Client: The target is a TRAM domain-containing protein from Natrialbaceae.

Target sequence: MSSQIEHQDEQQRIAELEQRVATLERLHDDQILEWARRKQQGHEEAKRRDAREKLETGEVRTIVIQSPPGEEGPDAFAKIEGVATFVDPAGQDLPSGATVQAKLTDVRESSANAIALEVLDDQP

Starting nanobody: QVQLVESGGGLVQPGGSLRLSCAASGFTFSNIVYAWFRQAPGKEREGVSWLRDITGTTTYVDSVKDRFTISRHNANNTVYLQMNMLKPEDTAIYYCAAKDPDIPGGWRLESYYWGQGTQVTVSS

Consultant: All structures and binding effects discussed here are computed by a model, not measured in a laboratory.

Client: Numbering sequentially along each chain, what does Arg52Gln/Thr57Pro do in the nanobody's CDR2?

Consultant: Computed binding goes down. The replacements remove a positive charge and restrict the backbone, but neither mutant nor start is placed reliably on the target, so contacts cannot explain the drop. The start remains the template.

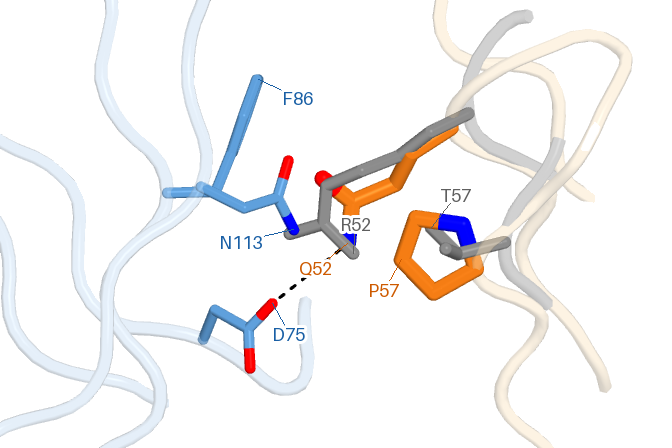
Arg52Gln/Thr57Pro with target Asp75, Phe86 and Asn113, showing old side chains in gray, new ones in orange and target residues in blue. Dashes in these pictures mark polar contacts in a single prediction; some don't hold up in repeat predictions, and the text doesn't count them.

Client: And Trp50Phe/Thr57Lys in CDR2, with Tyr112Gly in CDR3?

Consultant: The predicted effect is negative. One aromatic side chain shrinks, another disappears and a charge is added, while the binding position stays uncertain.

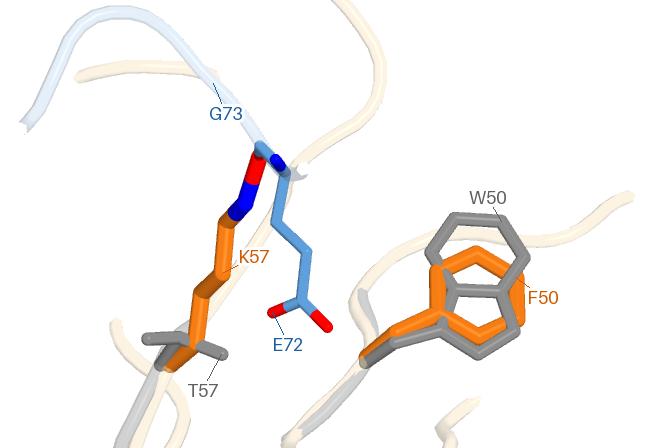
Trp50Phe/Thr57Lys with target Glu72 and Gly73.

Client: What about Thr59Ser/Trp107Tyr/Leu109Phe?

Consultant: This lowers computed binding. CDR2 loses a methyl group and CDR3 has its hydrophobic bulk rearranged, with no dependable contacts to interpret.

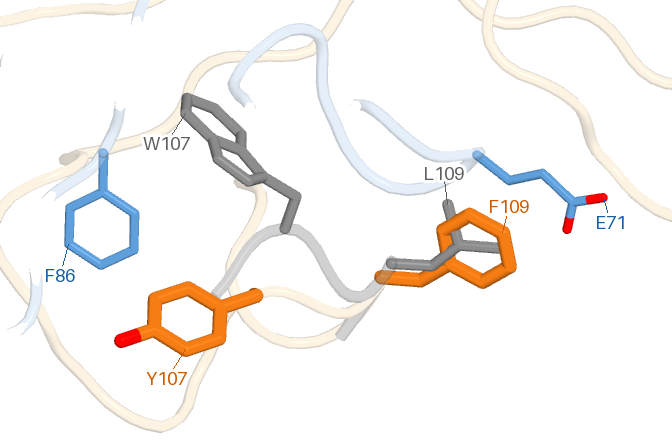
Trp107Tyr/Leu109Phe with target Glu71 and Phe86.

Client: How does Arg52Ser/Arg108Leu/Leu109His fare?

Consultant: Computed binding falls. Losing two arginines may be unhelpful against such an acidic target, but that is an inference from charge alone, since the placement is unresolved.

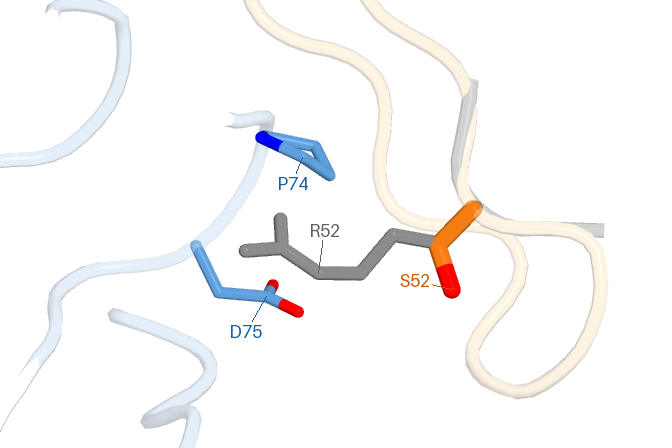
Arg52Ser with target Pro74 and Asp75.

Client: And Thr59Val/Trp107Tyr?

Consultant: Its predicted effect is negative. Valine keeps threonine's shape without the hydroxyl, and tyrosine offers less ring surface than tryptophan. No trustworthy complex shows which matters.

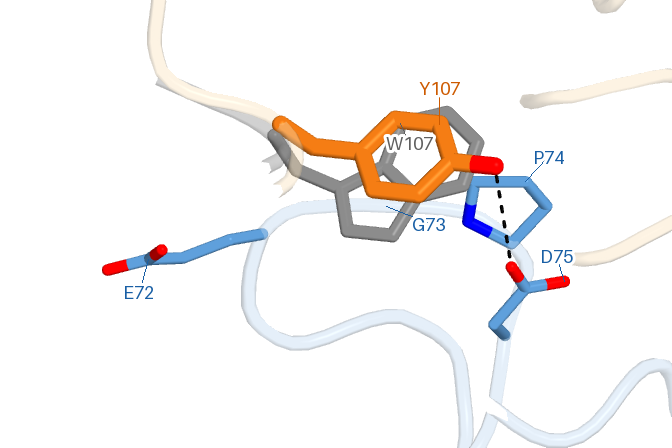
Trp107Tyr with target Glu72, Gly73, Pro74 and Asp75.

Client: What happens with Thr57Arg/Asp102Asn/Ser111Phe?

Consultant: Computed binding goes down. The nanobody becomes more positive and gains a bulky ring in CDR3, yet finds no definite site. Extra positive charge appears not to be enough.

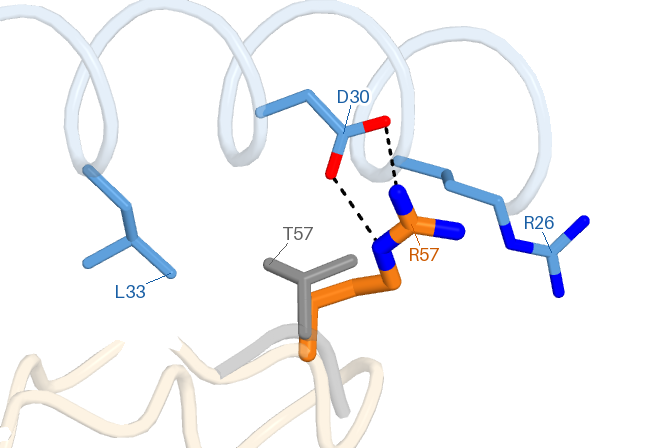
Thr57Arg with target Arg26, Asp30 and Leu33.

Client: What about Trp50Asn/Trp107Phe?

Consultant: The effect is predicted to be negative. CDR2 and CDR3 each give up a tryptophan and its broad packing surface, though the model cannot say what either touches.

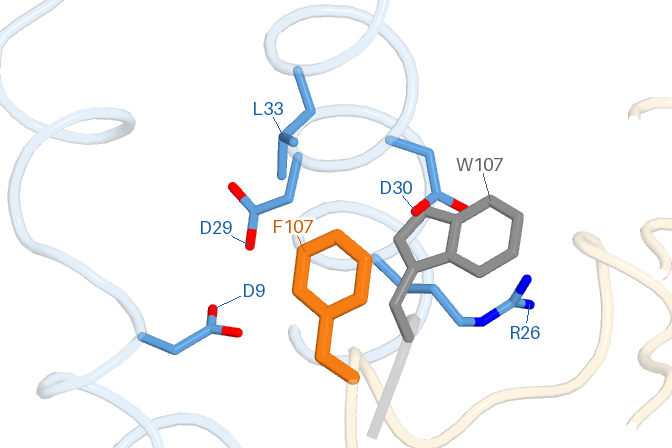
Trp107Phe with target Arg26, Asp29, Asp30 and Leu33.

Client: And Trp50Gln/Thr57Leu/Leu109Lys?

Consultant: Down goes computed binding. Two hydrophobic side chains become polar and a polar one becomes hydrophobic, leaving the docking in doubt.

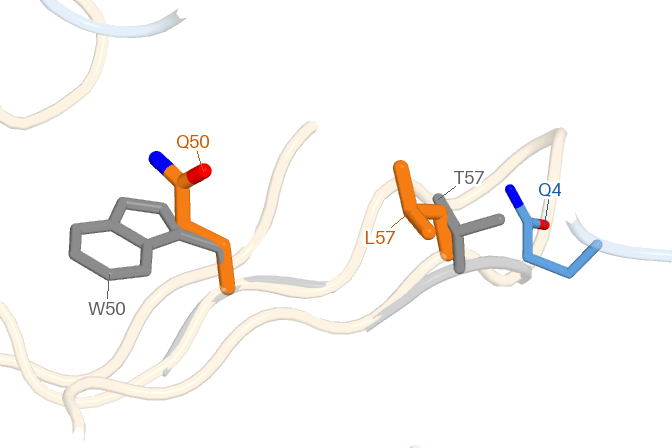
Trp50Gln/Thr57Leu with target Gln4.

Client: How about Thr57Gln/Trp107His/Arg108His?

Consultant: This mutant has a negative predicted effect. In CDR3, histidine offers a smaller ring than tryptophan and much less charge than arginine, but I cannot tie either to a contact.

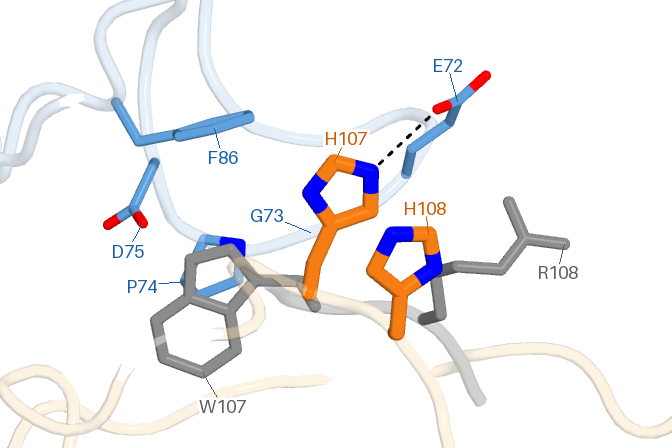
Trp107His/Arg108His with target Glu72, Gly73, Pro74, Asp75 and Phe86.

Client: What does Trp50Leu/Thr57Val/Tyr112Leu give?

Consultant: Computed binding drops. All three new side chains are aliphatic and cannot form hydrogen bonds. The complex is too uncertain to supply a cause.

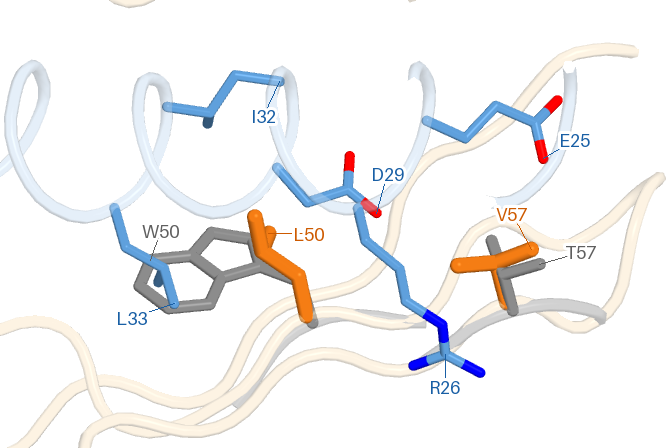
Trp50Leu/Thr57Val with target Glu25, Arg26, Asp29, Ile32 and Leu33.

Client: And Arg52Gln/Arg108His together?

Consultant: The predicted effect is negative, as with the earlier mutant lacking both arginines. That fits a role for their charge, although no reliable placement backs it up.

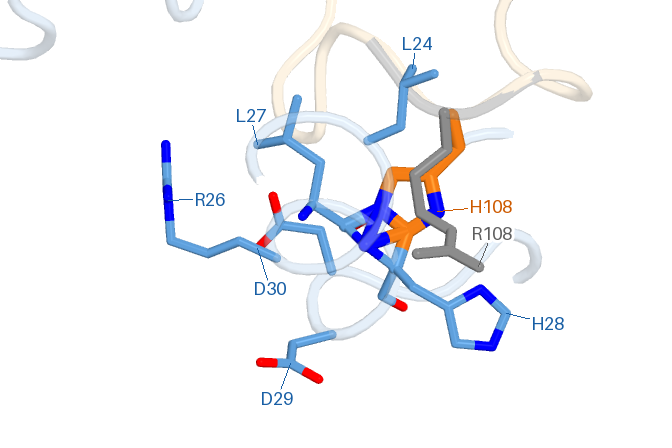
Arg108His with target Arg26, His28, Asp29 and Asp30.

Client: What about Arg108Asn/Tyr112Phe, both in CDR3?

Consultant: Computed binding declines. The loop loses a charge and a hydroxyl, and its partners on the target remain unclear.

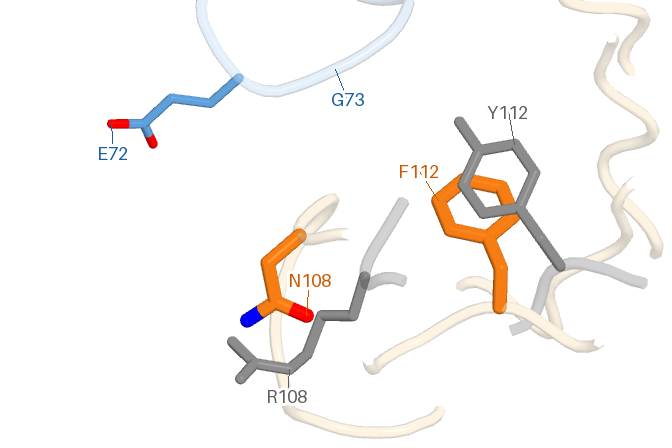
Arg108Asn/Tyr112Phe with target Glu72 and Gly73.

Client: How does Arg52Lys/Leu109Phe/Tyr112Arg do?

Consultant: It comes out negative in the prediction. Lysine keeps the charge at 52 with fewer hydrogen-bonding options, but three replacements and an unsettled complex allow no verdict on it. The template is still the start.

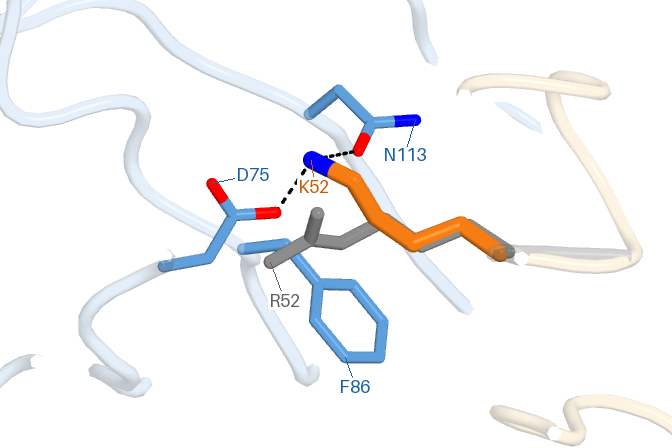
Arg52Lys with target Asp75, Phe86 and Asn113.

Client: And Asp102Asn/Ser111Gly in CDR3?

Consultant: Computed binding goes up, and this becomes the template. The nanobody now has a credible position, yet neither new residue consistently touches the target, so contacts do not explain the gain. One less negative charge may ease repulsion, and glycine may let the loop bend differently. Asp102Asn also appeared in a losing mutant, alongside Thr57Arg/Ser111Phe, so its effect may depend on context, and neither replacement can take sole credit.

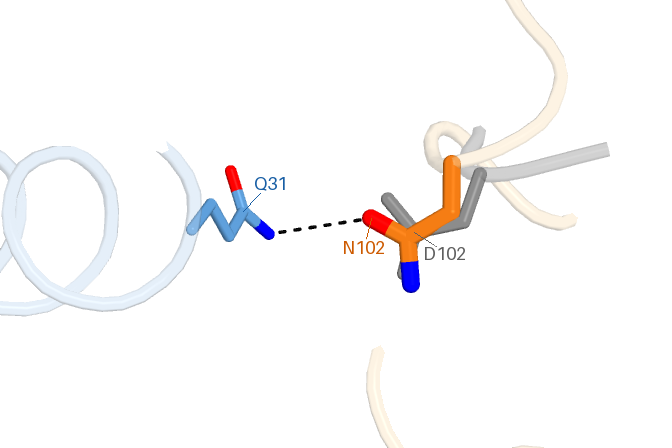
Asp102Asn with target Gln31.

Client: On that template, what does Trp50Tyr/Thr59Val do in CDR2?

Consultant: The predicted effect is strongly negative, so the template stays. In the template, the nanobody's Trp50 rests against Gly73 and Pro74 of a target loop, while its Thr59 meets Pro69 and Pro74. The mutant can no longer be placed with confidence. Glycine and proline offer a compact surface that suits a broad ring, so tyrosine may cover it less well. Threonine's hydroxyl could also matter, and this pair cannot separate the two.

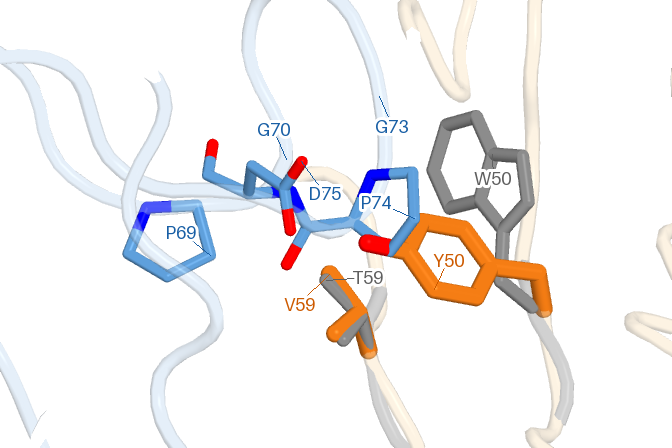
Trp50Tyr/Thr59Val with target Pro69, Gly70, Gly73, Pro74 and Asp75.

Client: What about Asp53Glu/Thr55Asn in CDR2, with Pro101Ser in CDR3?

Consultant: Computed binding rises sharply, making this the new template. Positions 53 and 101 have no lasting target contact before or after. Asn55 just grazes the target's Ala90 and Gly91, where threonine had no stable contact.

The nanobody also shifts. Its Arg52 gains a hydrogen bond to the backbone of target Pro74, its Thr59 reaches Gly70, and its framework Val61 meets Glu71, while its Trp107 loses contact with Gly73. The gain plausibly comes from better seating on this target loop, perhaps helped by serine freeing a backbone that proline constrained. No single replacement is isolated.

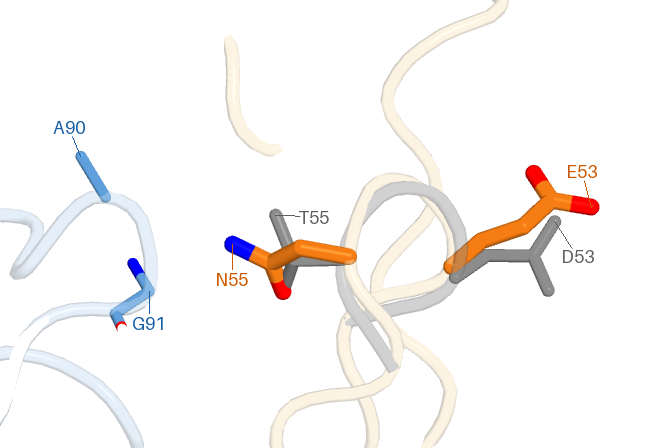
Thr55Asn/Asp53Glu with target Ala90 and Gly91.

Client: And Tyr112Phe/Tyr113Trp in CDR3?

Consultant: Computed binding goes down steeply, and the template is kept. The nanobody's Tyr113 lies against Glu16 on a target helix, whereas tryptophan loses that contact and the nanobody moves. The larger ring may fit poorly there. Position 112 has no persistent target contact as either residue, though its hydroxyl might help shape the loop.

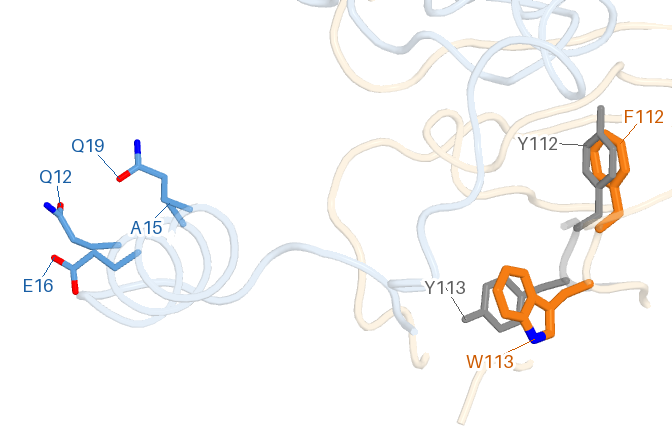
Tyr112Phe/Tyr113Trp with target Gln12, Ala15, Glu16 and Gln19.

Client: What does Asn55Asp/Tyr112Gln do?

Consultant: It has a large negative predicted effect, and no reliable placement survives. Asn55 only brushes the target's Ala90 and Gly91, but aspartate would bring a negative charge near a loop flanked by the target's Asp88. Removing the ring at 112 could instead disturb CDR3 from within. Either could be responsible, and neither is carried forward.

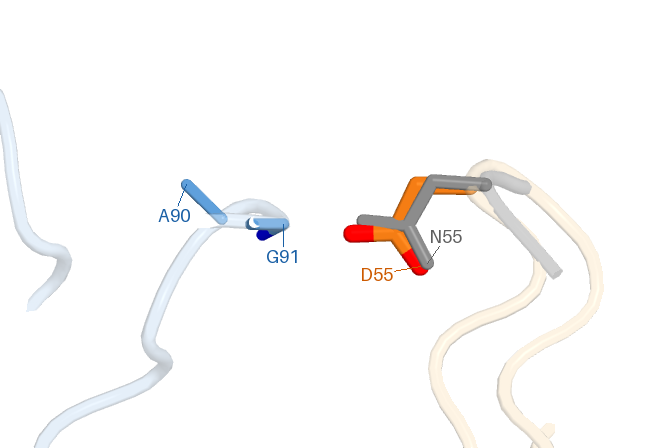
Asn55Asp with target Ala90 and Gly91.

Client: Which design is best overall?

Consultant: The one carrying Asp53Glu/Thr55Asn/Pro101Ser/Asp102Asn/Ser111Gly. Its computed binding is far above the start's, and its interface is predicted with confidence.

Final sequence: QVQLVESGGGLVQPGGSLRLSCAASGFTFSNIVYAWFRQAPGKEREGVSWLREINGTTTYVDSVKDRFTISRHNANNTVYLQMNMLKPEDTAIYYCAAKDSNIPGGWRLEGYYWGQGTQVTVSS

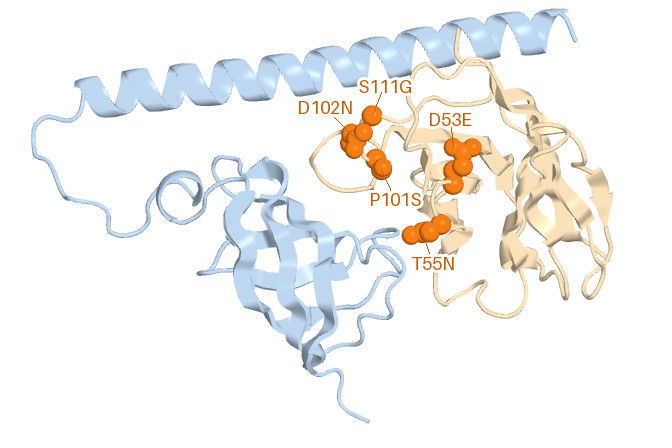
The whole final complex, with the target pale blue, the nanobody pale orange and side chains that differ from the start as orange spheres.

Client: So what does this target want from a binder?

Consultant: The predictions favor gripping the target loop from Pro69 to Asp75, with rings against its prolines and glycines and positive charges at its acids. The nanobody's Trp50 covers Gly73 and Pro74, and its small Thr59 fits against Pro69, Gly70 and Pro74. Its Trp107 lies on Pro74 and Asp75 and hydrogen bonds to the latter. Its Arg52 binds the Pro74 backbone and forms salt bridges with Asp75 and Asp88, while its Arg108 pairs with Glu72.

Around that core, the nanobody's Val61 and Asp62 contact target Glu71, with Asp62 making a backbone hydrogen bond despite the nearby like charges. In CDR3, Pro104 meets target Asp106, the Gly105 backbone bonds to target Asn113, and Tyr113 rests on target Glu16.

The predictions also favor keeping the five accepted replacements together. They barely contact the target and probably help position the residues that do. Avoid shrinking the tryptophans, removing the arginines, enlarging Tyr113, putting an acid at 55 or replacing Tyr112. These cautions are inferences, because every mutant combines replacements and many have no dependable modelled complex.